Designing a minibinder for H/ACA ribonucleoprotein complex subunit 2

A histidine sits on a helix of the target, H/ACA ribonucleoprotein complex subunit 2 from Delphacidae, close to nonpolar side chains and a pair of glutamates. A 94-residue minibinder is modelled against this surface. All structures and outcomes here are computed predictions, not measured results.

Target sequence: MEDVTIKQEPMDAEEMNGANVSIRDLSYDAKLKFVNAIAKPMADKKMSKKLLKLLKKAKSHSSKDSVRHSLKDVQRRLLRKEKGIVVLAGNVSPIDLYTHFPILCEENNVPYCFVPTRDDLGQAMGFSHMGPVCVLIKPEADYQELYDECWEKLKLLPTPV

Starting binder: DPFSSPRMALFRDLLYGPDGEELVEIKGNSARYRIMKLLLESGEFDRLSRSRPRREDFRIVRRVLRRQIRRARDPEVREALREMLRRVKEVEAE

This is the structural model for those sequences.
């Protein structure tokens, strides 16, 4: 049975200072205050929603290979020249863990970007705990149209200079 | 292997191909260049360099950076590499 999404009003970072609040409850803009220095390009709010919808659909697909999410597994697959869309979490520390992932993606012609937090990825995957650092999403017929839309939008993202 | 130390992983990731054996040309509109600039501008490069590589590691990194500076074709990449070298020397002198 798929979970019903219950929307809650996002909290600002200032409200978080006075309470034990999960980062996943923050607004998009508040989440951006916790991203690391190399988390570029960052998906804007609209694009983040679209990518997370894609991830949710891919995760619920019957094929176990449609979403891969460990740093080791995603790295291995990129080195094997596998294709897909890579989404990275922007609030990872220390950055040494994945500094090379944008390089691997670009050199393998894999479109990629960052979303603000690991919790964004985790929620899309149905996790009740902190989510993965990165995901690799593969195309499947069930969500091919959404996948292709994301793929084209990612190829058009400006690269920071 | 000049980058056998885990502490040298940042320099390997930026300067070498995925197998760690060949230097690669860093191009001006590449992820390598963008990450290099972001690390320099944010101060993260200095913090990562202070993971305390051995004195021998500093000599190797300086030599590799000088080689990359000589082969760089994009002036902005060359200047970023020169700044990296400058900061490595500063960390080494601490």
């Amino acid at each position: 049975m798929e979970d019903v999404t219950i929307k809650q009003e996002p909290m600002d970072a200032e409200e978080m200072n006075g309470a034990n609040v999960s980062i996943r409850d923050l607004s998009y803009d508040a989440k951006l205050k916790f991203v690391n220095a190399i988390a570029k390009p960052m998906a804007d709010k609209k694009m983040s929603k679209k990518l997370l919808k894609l991830l949710k659909k891919a995760k619920s697909h019957s094929s176990k290979d449609s979403v891969r999410h460990s740093l080791k597994d995603v790295q291995r697959r990129l080195l094997r020249k596998e294709k897909g869309i890579v989404v990275l979490a922007g609030n990872v520390s220390p950055i040494d863990l994945y500094t090379h992932f944008p390089i691997l993606c670009e050199e393998n012609n894999v479109p990629y970007c960052f979303v603000p937090t690991r919790d964004d990825l985790g929620q899309a995957m149905g996790f009740s705990h902190m989510g993965p650092v990165c995901v690799l999403i593969k195309p499947e017929a069930d969500y091919q149209e959404l996948y292709d839309e994301c793929w084209e939008k990612l190829k058009l993202l400006p690269t920071p200079v | 292997d000049p980058f056998s130390s885990p502490r040298m992983a940042l320099f390997r990731d930026l300067l070498y191909g995925p197998d760690g054996e060949e230097l690669v040309e860093i191009k001006g509109n590449s992820a390598r260049y963008r990450i290099m600039k972001l690390l320099l501008e944010s101060g993260e490069f200095d913090r990562l360099s202070r993971s305390r590589p051995r004195r021998e590691d500093f000599r190797i990194v300086r030599r590799v950076l000088r080689r990359q500076i000589r082969r760089a074709r994009d002036p902005e990449v060359r200047e970023a590499l020169r700044e990296m070298l400058r900061r490595v020397k500063e960390v080494e002198a601490e």

At the start, binder D13 rests on that histidine, target H100, while the binder's second helix lies across target P102, I103, E106 and E107. Each step alters the working design, the best one so far.

1. Q: Binder loop residue P18 rests on target L79, and S51 in helix 3 has no steady contact. How does P18E/S51R compare with the working design? A: It probably underperforms by a wide margin and is dropped. No reliable pose emerges, so neither substitution can be singled out.

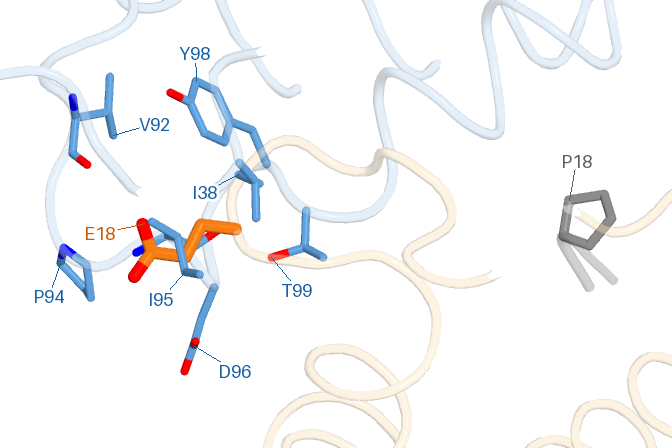
P18E, overlaid on the earlier pose, is shown with target I95, D96 and T99; in close-ups the old side chain is gray, the new one orange and the target blue. Only one of the repeated predictions is pictured each time, with dashes for its possible hydrogen bonds; the text follows the consensus of the predictions, so the two can differ.

2. Q: Binder E21 in a loop and K37 in helix 2 both lack steady contacts. Would E21S/K37R make the binder better? A: Probably not; it looks unchanged and is not kept. Neither new side chain engages the target, and losing the contacts of binder R34 with target T159 and binder L48 with target I95 seems to cost little.

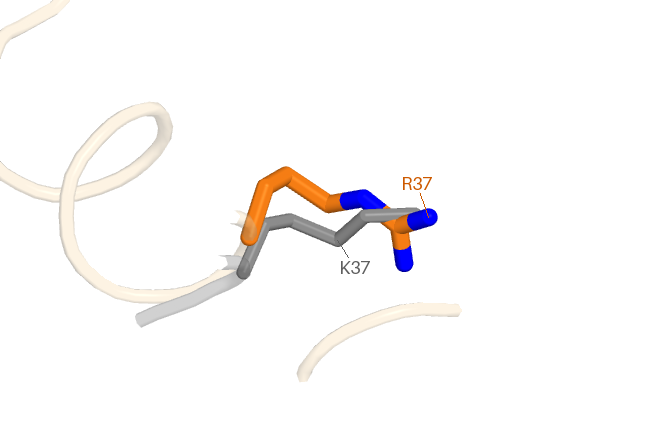
K37R is shown with no target residue near enough to draw.

3. Q: Binder D13 in helix 1 touches target H100, while loop residue D19 has no steady partner. Does D13Y/D19S compromise recognition? A: No, predicted recognition improves, and this becomes the working design. Y13 packs against target H100 and L104 and hydrogen-bonds to Q75. Elsewhere, binder R47 gains a salt bridge to target D96, and binder P18 leaves target L79. An aromatic ring plausibly covers this partly nonpolar patch better than a short acid, though S19 may also contribute without touching the target.

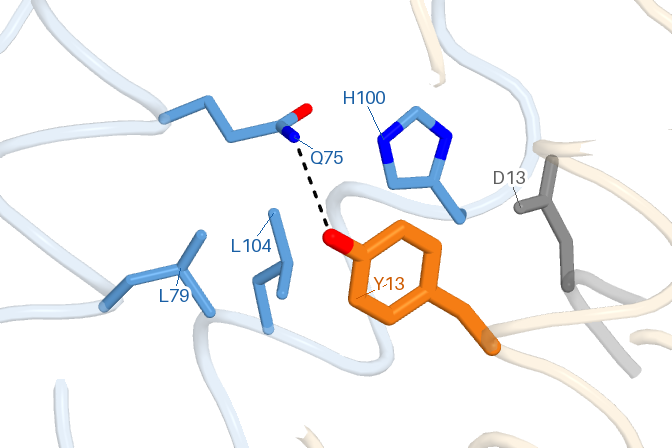
D13Y is shown with target Q75, L79, H100 and L104.

4. Q: Binder D1 has no steady contact, Y13 meets target Q75, H100 and L104, and R47 in helix 3 pairs with target D96. How does D1R/Y13E/R47Y fare? A: It probably falls far short and is discarded. The model cannot place it with confidence. Removing both the ring and the salt bridge may be responsible, but the three substitutions cannot be separated.

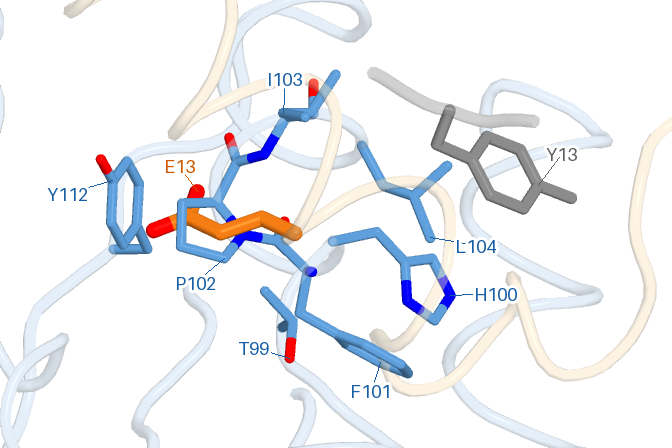
Y13E, overlaid on the earlier pose, is shown with target H100, I103 and L104.

5. Q: Binder S51 still has no steady partner. Would S51R alone be an improvement? A: Probably not; it looks worse and is not kept. R51 finds no lasting contact, and binder R47 loses its bridge to target D96. In this setting, a second arginine one turn away may disturb the first without replacing it.

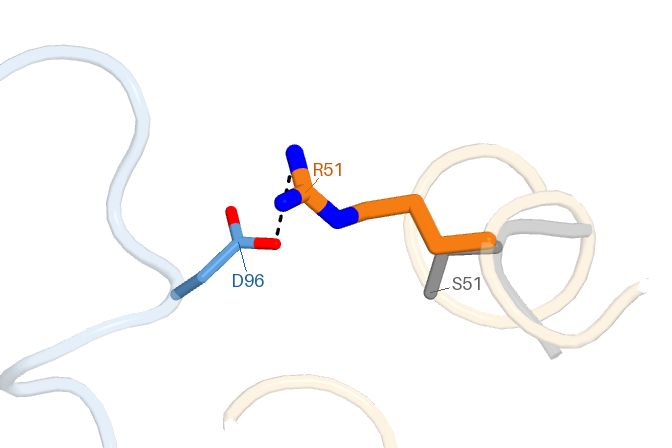
S51R is shown with target D96.

6. Q: Binder R32 in helix 2 lies against target I103 and pairs with E107, while binder S4 and Y33 have no steady contacts. Does S4L/R32K/Y33R compromise recognition? A: Yes, predicted recognition suffers badly, and the variant is dropped. No dependable pose remains. Lysine keeps the charge but lacks arginine's broad hydrogen-bonding head, which could matter, as could either of the other substitutions.

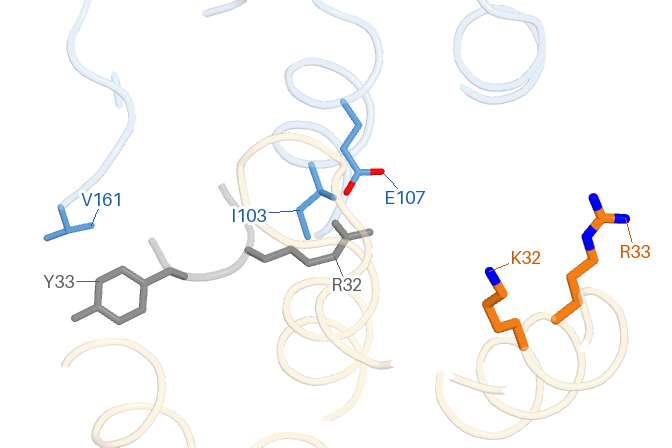
R32K/Y33R, overlaid on the earlier pose, is shown with target I103, E107 and V161.

7. Q: Binder loop residue N29 grazes target T159, and R34 in helix 2 pairs with target E106, hydrogen-bonds to Y112 and touches P160. How does N29V/R34Q measure up? A: It probably performs far worse and is set aside. Its placement is uncertain. Neutral glutamine cannot form the salt bridge, a likely cost, although V29 may share the blame.

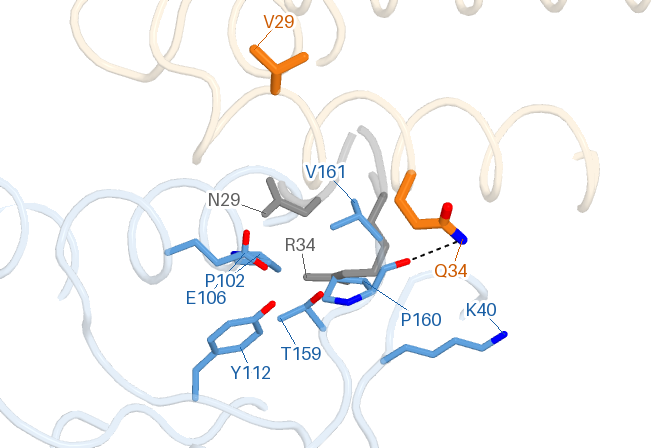
N29V/R34Q is shown with target E106, Y112, T159 and P160.

8. Q: Binder loop residue S30 brushes target E106. In helix 2, L38 meets target I38 and K40, and L39 meets target T99. Would S30G/L38M/L39F help? A: Probably not; it looks far worse and is rejected. The model settles on no convincing pose. Reshaping both leucines may spoil the fit, and glycine may loosen the approach to the helix.

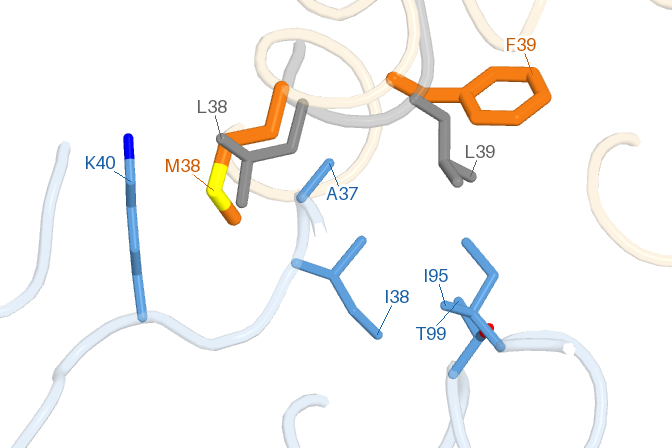
L38M/L39F is shown with target I38, K40 and T99.

9. Q: Binder K37 remains without a steady contact. Does K37R alone compromise recognition? A: No, predicted recognition is essentially unaffected, and the working design stays. R37 also finds no partner, so the swap presumably just trades one free positive charge for another.

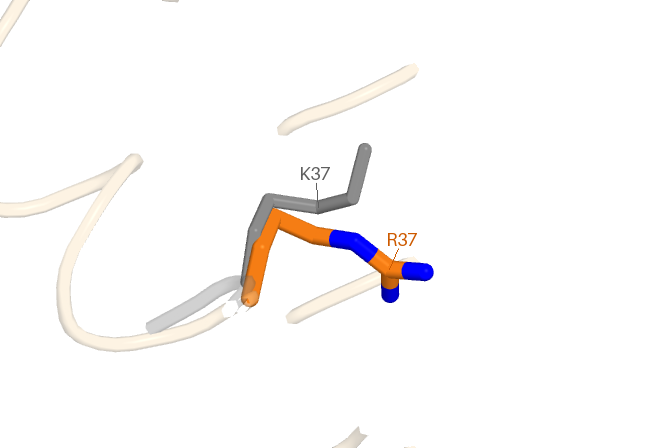
K37R is shown without target residues, as none lies close enough.

10. Q: Binder S30 lightly touches target E106, and binder R47 pairs with target D96. How does S30V/R47N compare? A: It probably underperforms severely and is dropped. No trustworthy pose is found. Asparagine gives up the charge pairing and branched valine may strain the loop, but their shares are unknown.

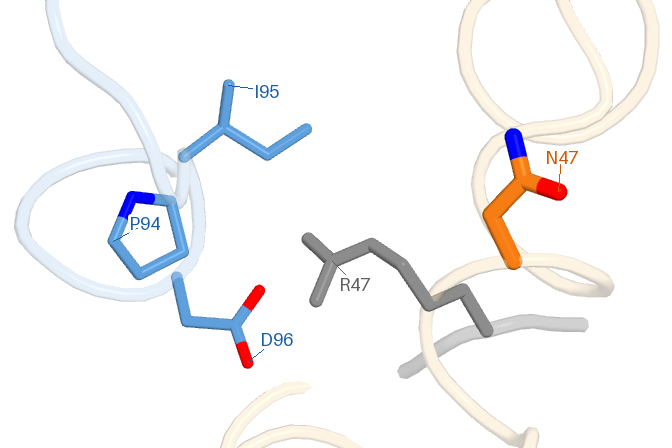
R47N is shown with target P94, I95 and D96.

11. Q: In binder helix 3, E44 rests on target I95 and R47 pairs with target D96. Would E44I/R47S make a better binder? A: Probably not; it looks worse and is not kept. I44 still touches target I95, but S47 reaches nothing, and binder A31 loses its backbone hydrogen bond to target E106. A more nonpolar residue at 44 apparently does not make up for these losses.

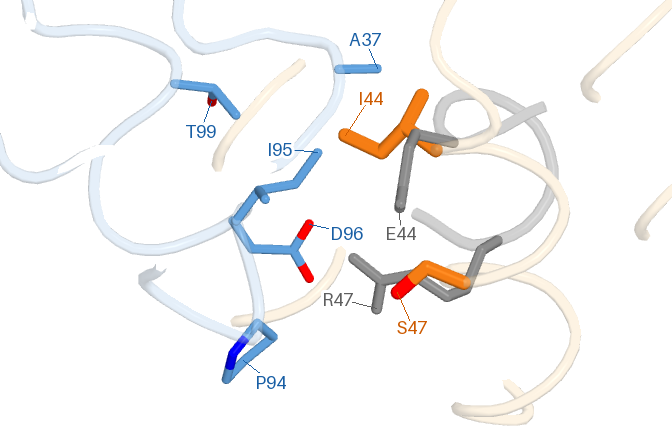
E44I/R47S is shown with target I95, D96 and T99.

12. Q: Binder L10 in helix 1, P18 and S51 currently have no steady contacts. Does L10F/P18E/S51R compromise recognition? A: No, recognition is predicted to improve, and all three are carried forward. F10 packs against target T99. E18 touches target L79, pairs with K81 and hydrogen-bonds to N108. R51 lies against target P94 and takes over the D96 salt bridge from binder R47. Since P18E/S51R fares badly in step 1, the larger F10, the earlier D13Y/D19S, or both may seat the binder so that these charges find partners.

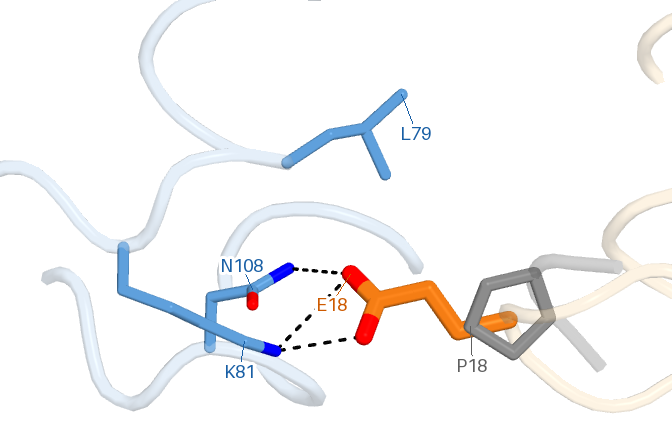
P18E is shown with target L79, K81 and N108.

13. Q: Binder L38 now rests on target K40. How does L38M alone compare with the working design? A: It probably does far worse and is discarded. The model no longer places the binder reliably. Methionine is also nonpolar, so leucine's branched shape seems to matter, and this substitution could be enough to explain step 8.

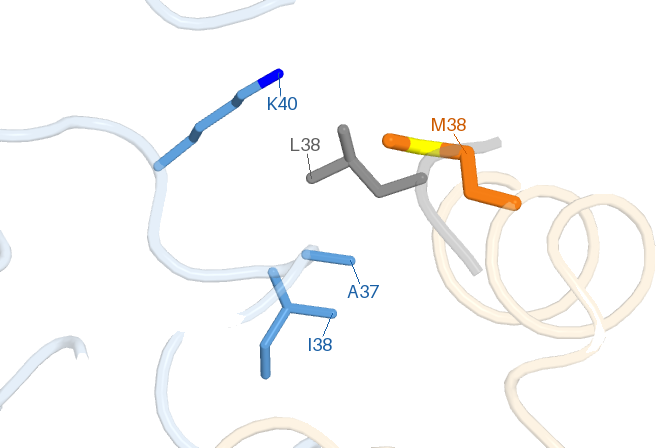
L38M, overlaid on the earlier pose, is shown with target A37, I38 and K40.

14. Q: Binder F10 touches target T99, L14 in helix 1 grazes target I103, and L48 in helix 3 lies against target D96. Would F10L/L14M/L48E be better? A: Probably not; it looks much worse and is dropped. No credible pose results. E48 could repel target D96, and the smaller L10 could undo packing, but no substitution is isolated.

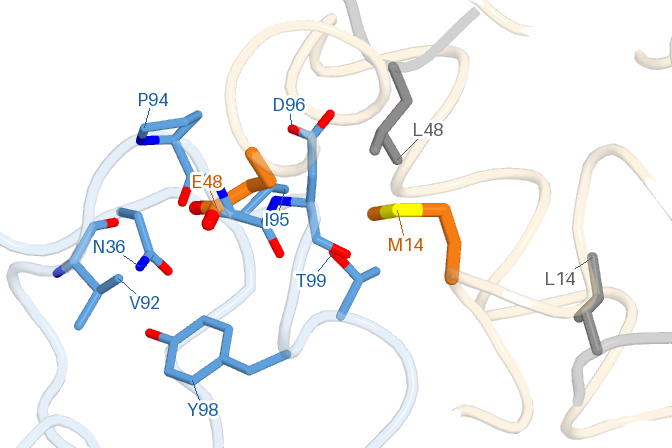
L14M/L48E, overlaid on the earlier pose, is shown with target I95, D96 and T99.

15. Q: Binder K37 has no steady partner in the present working design either. Does K37R compromise recognition here? A: No, predicted recognition improves, and the substitution is kept. R37 now packs against V161, the target's last residue, while binder L48 leaves target D96. Given the neutral results of steps 2 and 9, the substitutions from step 12 may bring V161 within arginine's reach.

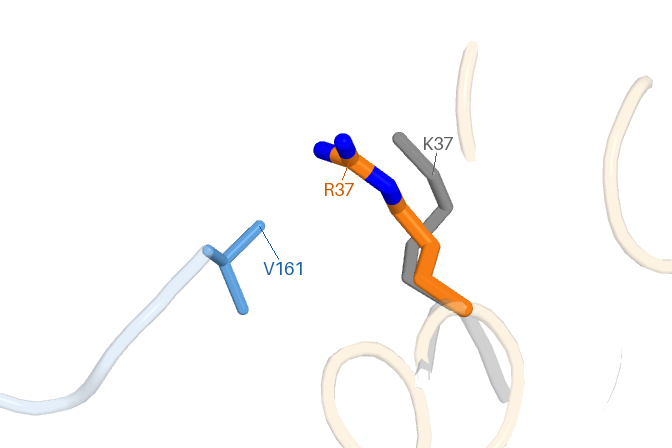
K37R is shown with target V161.

16. Q: Binder L38 lies against target I38 and K40. How does L38D compare? A: It probably underperforms heavily and is rejected. The pose becomes unreliable. Aspartate might seem a match for target K40, but this spot appears to need leucine's nonpolar shape more than a complementary charge.

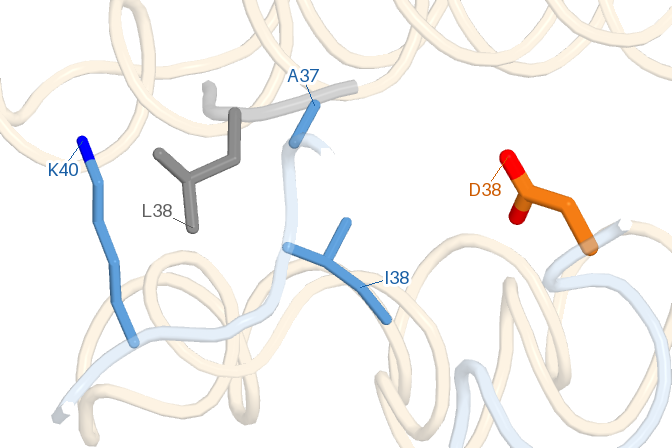
L38D, overlaid on the earlier pose, is shown with target A37, I38 and K40.

The best design is that of step 15, carrying L10F/D13Y/P18E/D19S/K37R/S51R. It is predicted to bind far better than the starting design, with a confidently modelled interface.

Final binder: DPFSSPRMAFFRYLLYGESGEELVEIKGNSARYRIMRLLLESGEFDRLSRRRPRREDFRIVRRVLRRQIRRARDPEVREALREMLRRVKEVEAE

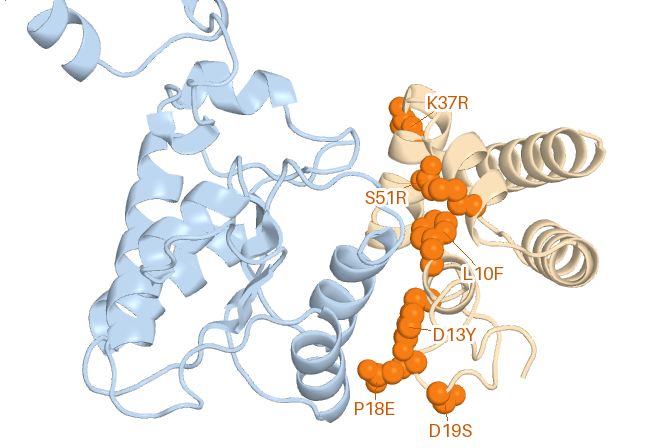
The final complex shows the target in pale blue and the binder in pale orange, with side chains that differ from the start as orange spheres.

For this target, the predictions favor a nonpolar center bordered by matched charges. Aromatic binder residues F10 and Y13 cover target T99, H100 and L104, while binder A31 and I35 lie on target I103 and P102. Leucine at binder position 38, against target I38 and K40, is the clearest single preference. Around this center, the favored design pairs binder R32 with target E107, R34 with target E106, R51 with target D96 and E18 with target K81, and lays R37 on target V161. Most of these preferences rest on combined substitutions, and those at 18, 37 and 51 appear only in a suitable background. The predictions argue against methionine or aspartate at 38 and, less firmly, against acids at 13 or 48, replacing R32 or R34, or leaving target D96 without an arginine partner.